The target was a bacterial Rieske domain-containing protein.

Target sequence: MKKNITQNVQLNELVDAVKSRREFIAAGSAVALMGLGGAVGGGALFKYMFPTVTYGAPAKFLIPINDLPEIGDELLFEEMKTIVRRHSETEVAAISLVCTHLGCTVTRIETGFLCPCHGSQYDGDGNVVGGPAPKTLPWKEVKKVPGDQLEVNTGIDVPEYTYFKFA

Starting nanobody, numbered sequentially along its chain: QVQLVESGGGLVQAGGSLRLSCAASGFTSSDYFGYWYRQAPGKEREWVAAIESGGGGTRYADSVKGRFTISRDNAKNTVYLQMNSLKPEDTAVYYCNVIKINGRGDFDTYWGQGTQVTVSA

Every structure and binding outcome here was computed, and none was measured.

## Mutant 1: R59P

R59P was predicted to be favorable for binding. In the binder's CDR2, R59 had rested against target P132, and proline kept that contact. A compact, rigid ring may have suited this nonpolar neighbor better than a long, charged chain. The mutant became the baseline.

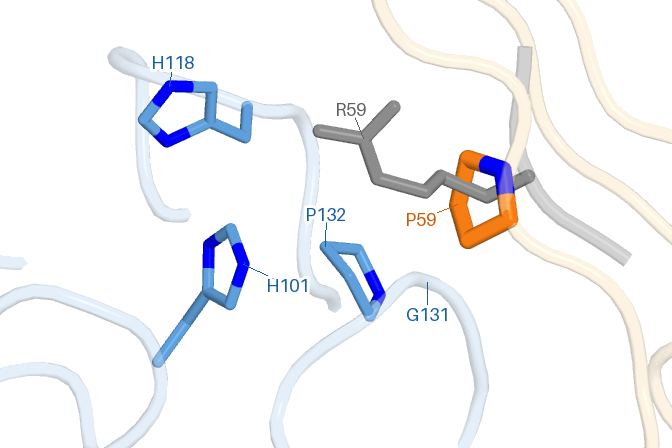
R59P near target H118, G131 and P132, with the old side chain gray, the new one orange and target residues blue. In every panel, a dashed line is a polar contact in that particular model; the discussion ignores those that don't recur across predictions.

## Mutant 2: F33L

When F33L was introduced, the prediction was much looser binding. F33, in the binder's CDR1, had covered target P116, H118 and G119, whereas the mutant could not be placed reliably. Leucine preserved hydrophobicity but lacked the flat aromatic face that this patch probably favored. The baseline stood.

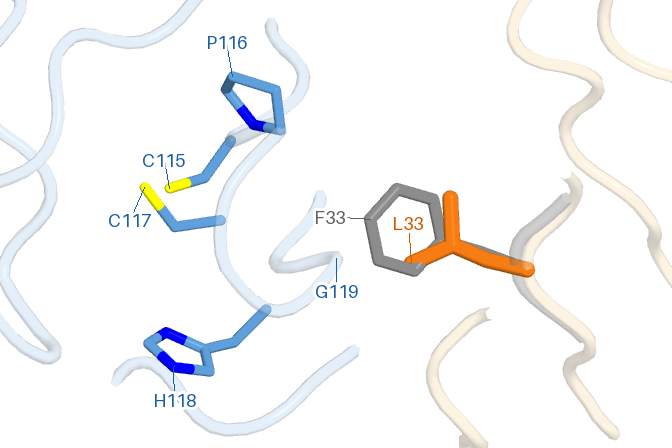
F33L, laid onto the baseline pose, beside target P116, H118 and G119.

## Mutant 3: F107Y

After F107Y, modelled binding moved neither appreciably up nor down. Both rings at this CDR3 position lay against target T107, I109 and L114. The added hydroxyl apparently found room but no useful partner, and the baseline kept F107.

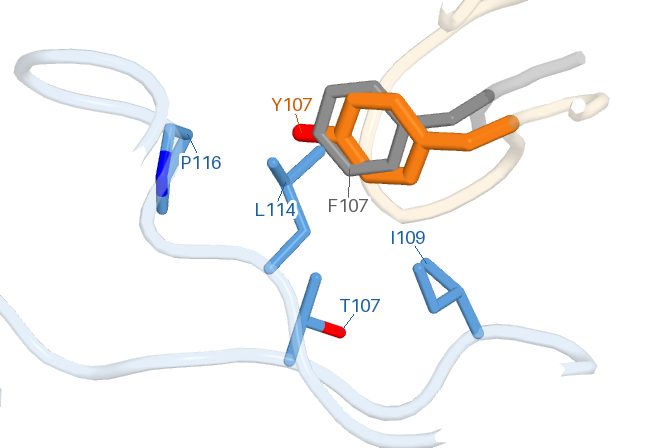
F107Y with target T107, I109, L114 and P116.

## Mutant 4: P59I

P59I was examined next, and predicted binding was greatly diminished by it. The binder's P59 had met target P132, but with isoleucine no dependable complex emerged. Nonpolar character alone therefore seemed insufficient, and proline's shape or its restraint of the backbone may have mattered. P59 stayed.

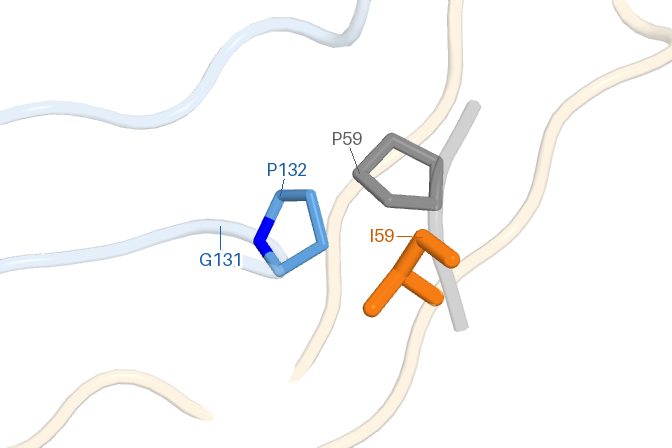
P59I beside target G131 and P132.

## Mutant 5: E52D/N97W/F107S

With E52D/N97W/F107S, the binder was expected to hold the target far less avidly. In the baseline, E52 touched target H118, N97 hydrogen-bonded to target Q121, and F107 covered target T107, I109 and L114. The mutant's placement was uncertain. Shorter reach at 52, crowding at 97 or the missing ring at 107 could each have contributed, and none was retained.

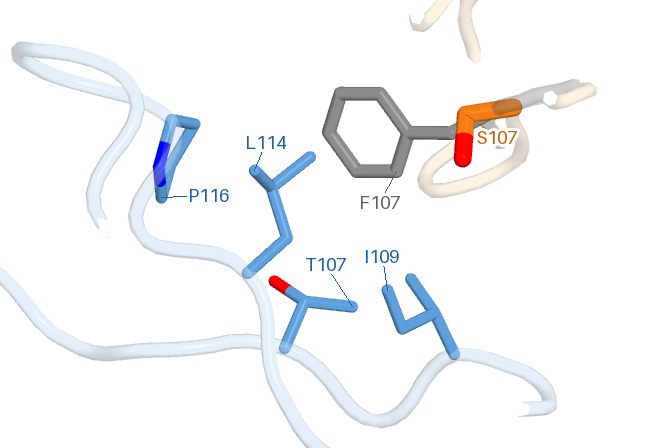
F107S, laid onto the baseline pose, near target T107, I109 and L114.

## Mutant 6: A50L/N97H/G105Q

A50L/N97H/G105Q was favorable for predicted binding. In CDR2, A50 had only grazed target G131, whereas leucine settled against target G119. In CDR3, histidine preserved the hydrogen bond from position 97 to target Q121, and glutamine made fuller contact with target T107 than glycine had. The larger side chains plausibly filled spare space, although no single replacement could be credited. All three entered the baseline.

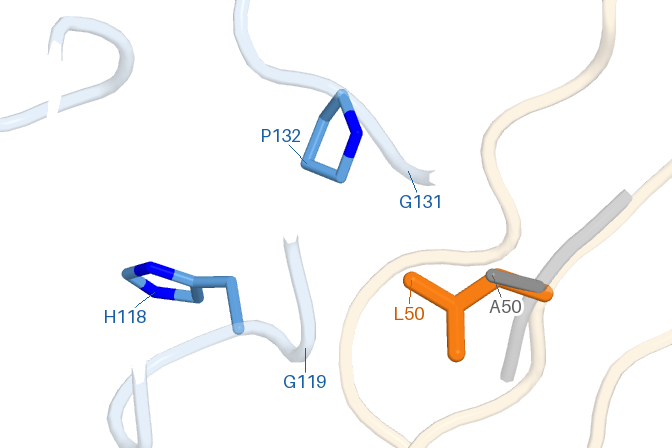
A50L among target H118, G119, G131 and P132.

## Mutant 7: L50R

Introducing L50R gave far looser binding in the model. The binder's L50 had leaned on target G119. Arginine kept that contact, reached target H118 and P132, and hydrogen-bonded to the H118 backbone, while binder E52 lost its contact with H118. Burying a charge and disturbing a neighbor may have cost more than the new contacts returned. L50 remained.

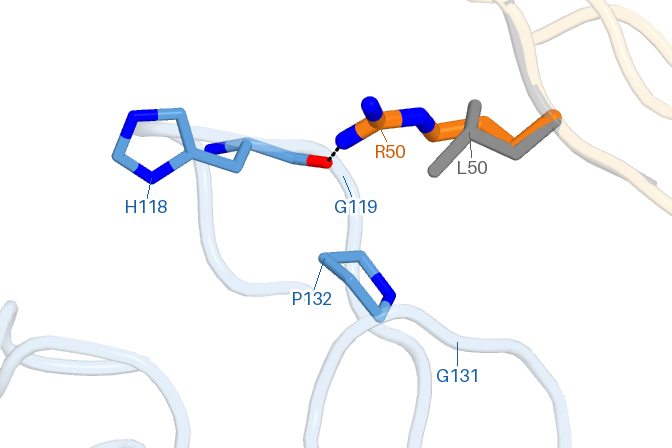
L50R near target H118, G119 and P132, with the baseline binder laid onto the new pose.

## Mutant 8: Q105V

By the model's account, Q105V left binding about level with the baseline. Glutamine and valine at this binder position both rested on target T107, suggesting that simple contact sufficed and the amide was dispensable. The baseline retained Q105.

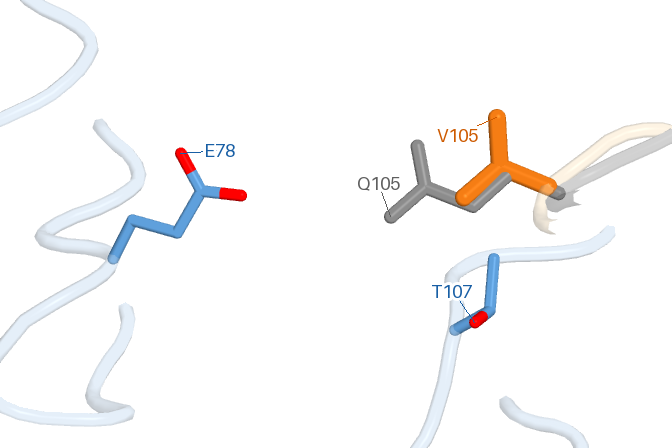
Q105V with target E78 and T107.

## Mutant 9: P59D

Here P59D was tested, and computed binding was diminished. Aspartate touched target P132 just as proline had, so the contacts did not explain the decline. A carboxylate may have been a poor partner for that nonpolar ring, or the binder may have missed proline's rigidity. P59 was kept.

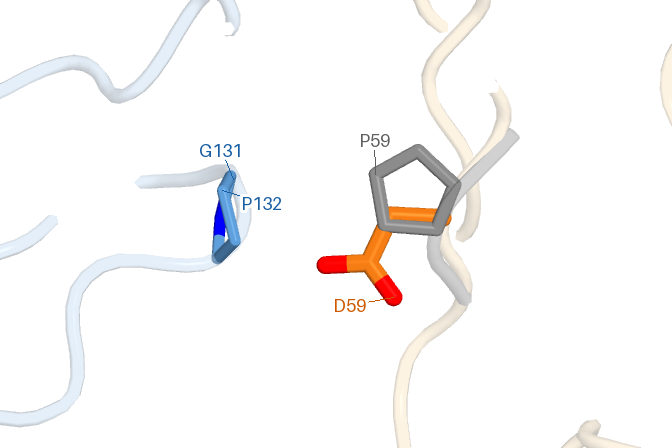
P59D near target G131 and P132, with the baseline binder laid onto the new pose.

## Mutant 10: Y35F/I99S/F107Y

Carrying Y35F/I99S/F107Y, the binder was predicted to bind much less avidly, and no trustworthy arrangement was found. Y35, in CDR1, had hydrogen-bonded to the backbone of target G119 and lain against G119 and Q121. I99, in CDR3, had touched target L114 and Q121. Because F107Y alone had been neutral on an earlier baseline, suspicion fell on the lost hydroxyl at 35, the lost nonpolar bulk at 99, or both. The baseline was unchanged.

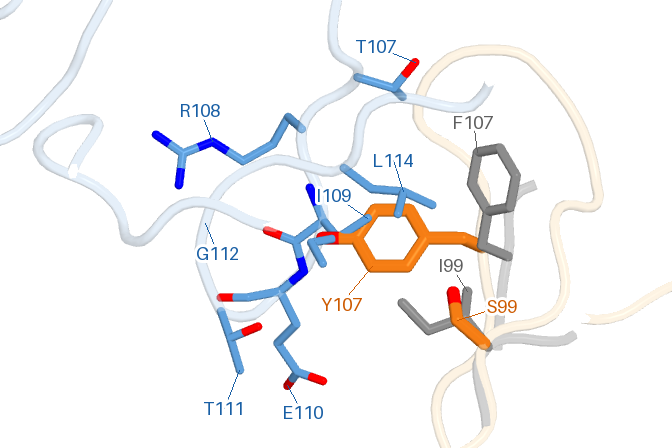
F107Y and I99S, laid onto the baseline pose, near target T107, I109 and L114.

## Mutant 11: L50M/E52K/I99T

L50M/E52K/I99T was strongly unfavorable for modelled binding. Methionine kept leucine's contact with target G119 and extended to H118. Lysine touched target H118, as glutamate had, and added a hydrogen bond to the target's C117 backbone. Threonine, however, only brushed target L114 and Q121, where isoleucine had sat firmly. That weakened contact or the charge reversal at 52 might have been responsible, but the effects could not be separated. The mutant was set aside.

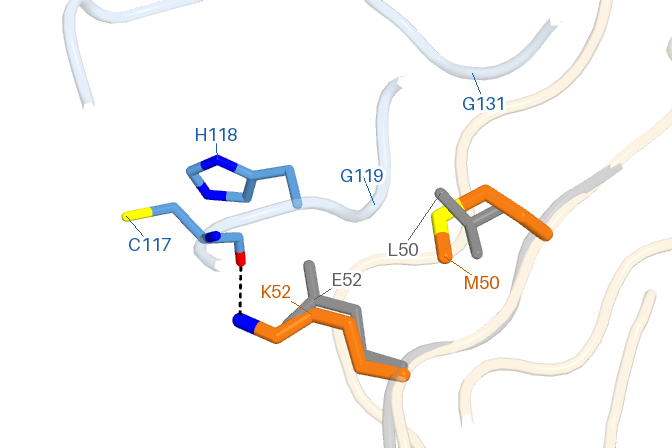
L50M and E52K near target C117, H118 and G119, with the baseline binder laid onto the new pose.

## Mutant 12: F33L

When F33L was introduced again, now alongside L50, H97 and Q105, looser binding was predicted, though the drop was smaller than before. Leucine touched target L114 in place of the P116, H118 and G119 patch covered by phenylalanine. Binder Y35 gained a hydrogen bond to target Q121, which apparently did not compensate for the lost ring. F33 stayed.

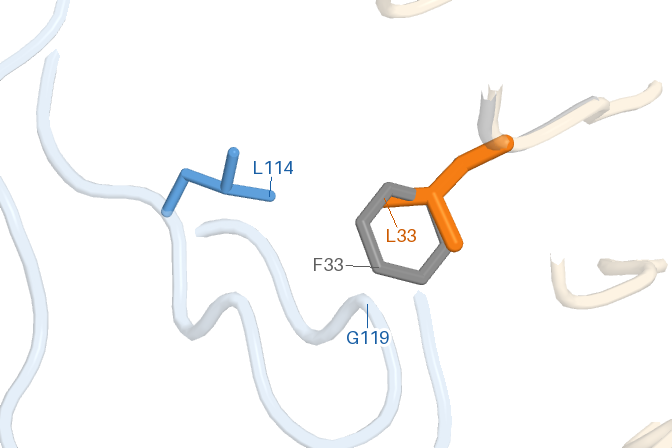
F33L near target L114 and G119, with the baseline binder laid onto the new pose.

## Mutant 13: F33T/L50Q/I99W

Following F33T/L50Q/I99W, computed binding moved sharply downward, and the binder's position became uncertain. Threonine removed the ring that had covered target P116, H118 and G119, glutamine put a polar group where leucine had met G119, and tryptophan may have been too large for isoleucine's place by target L114 and Q121. The individual costs were unknown, and the baseline held.

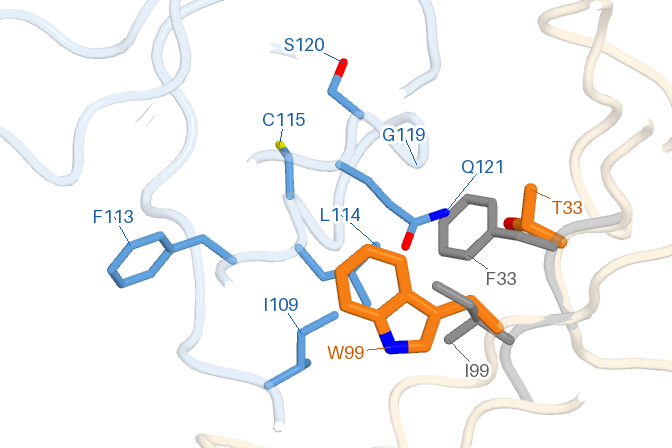
I99W and F33T, laid onto the baseline pose, near target L114, G119 and Q121.

## Mutant 14: I99V

I99V was then examined, and predicted binding was essentially unaffected. Valine kept isoleucine's contact with target L114 but no longer reached target Q121. Meanwhile, binder Y35 gained a hydrogen bond to Q121 and binder Y37 lost its own. A branched, nonpolar side chain against L114 seemed to be enough. The baseline kept I99.

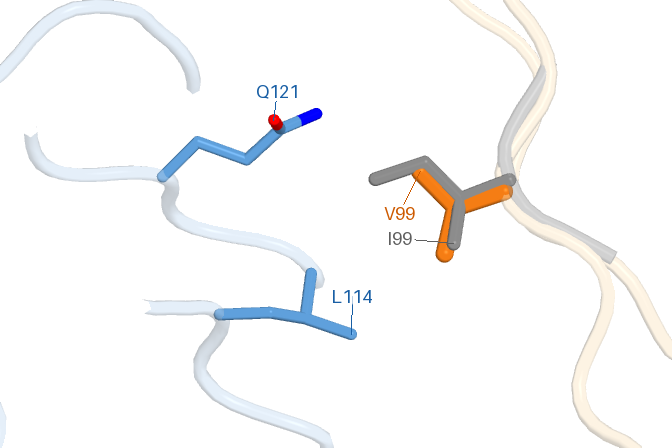
I99V beside target L114 and Q121.

## Mutant 15: F33D/L50A/I99L

With F33D/L50A/I99L, the binder appeared likely to bind far less avidly, and the model settled on no reliable complex. Aspartate put a charge where the ring had covered target P116, H118 and G119, alanine shortened the reach toward G119, and leucine altered the branching beside target L114. The earlier F33L results made position 33 a plausible culprit without clearing the others. None was carried forward.

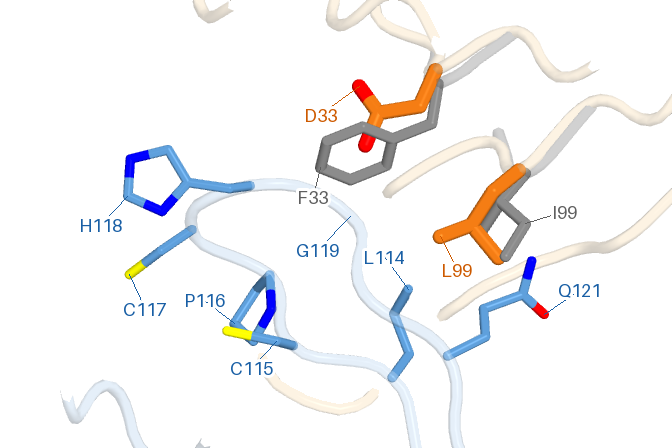
F33D and I99L, laid onto the baseline pose, near target L114, P116, H118 and Q121.

## Mutant 16: Y35K

Y35K was predicted to be highly unfavorable for binding, and left the binder without a credible placement. Tyrosine had combined a ring lying against target G119 and Q121 with a hydrogen bond to the G119 backbone. Lysine could also donate hydrogen bonds, but its flexible, charged chain probably could not reproduce that fit. Y35 was retained.

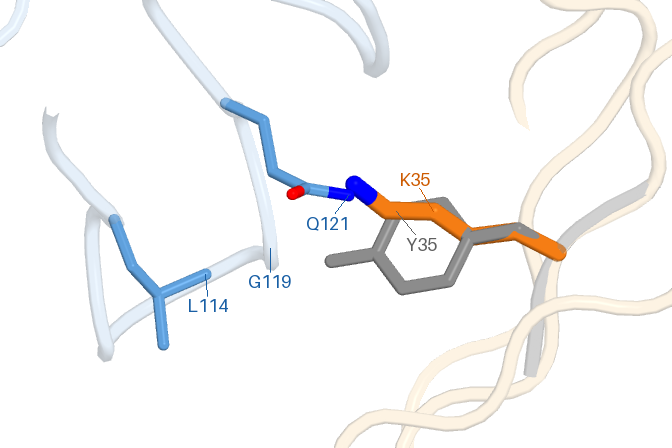
Y35K, laid onto the baseline pose, near target L114, G119 and Q121.

## The resulting design and the target's preferences

The best design was mutant 6, which differed from the start by A50L/R59P/N97H/G105Q. It was predicted to bind far better than the starting nanobody, with a confidently modelled interface.

Final sequence: QVQLVESGGGLVQAGGSLRLSCAASGFTSSDYFGYWYRQAPGKEREWVALIESGGGGTPYADSVKGRFTISRDNAKNTVYLQMNSLKPEDTAVYYCHVIKINGRQDFDTYWGQGTQVTVSA

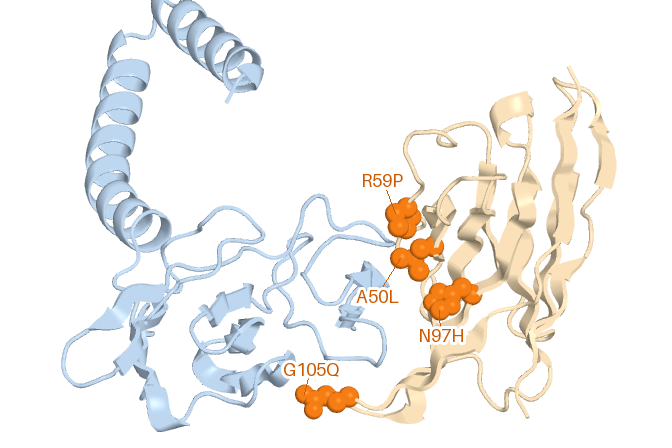
The whole final complex, with the target pale blue, the binder pale orange and side chains that differ from the start as orange spheres.

The predictions favored aromatic binder residues over the target's P116–Q121 stretch: F33 across P116, H118 and G119, and Y35 hydrogen-bonded to the G119 backbone. Target Q121 also formed hydrogen bonds with binder Y37 and position 97, where asparagine or histidine served. The framework residues Y37 and W47, never varied, engaged target V129 and G130–G131, respectively.

Around this core, the model favored leucine at binder position 50 against target G119 and proline at 59 against P132. E52 lay beside target H118 but was never replaced alone. Isoleucine or valine at 99 suited target L114, phenylalanine or tyrosine at 107 suited T107, I109 and L114, and position 105 accepted glutamine or valine.

The predictions argued against losing the ring at 33 or 35, placing arginine at 50, or exchanging proline at 59 for isoleucine or aspartate. Polar or very bulky residues at 99 were suspect, though tested only in combinations. Extra hydrogen bonds did not by themselves improve predicted binding, which appeared to depend more on close fit against the target's backbone and nonpolar side chains.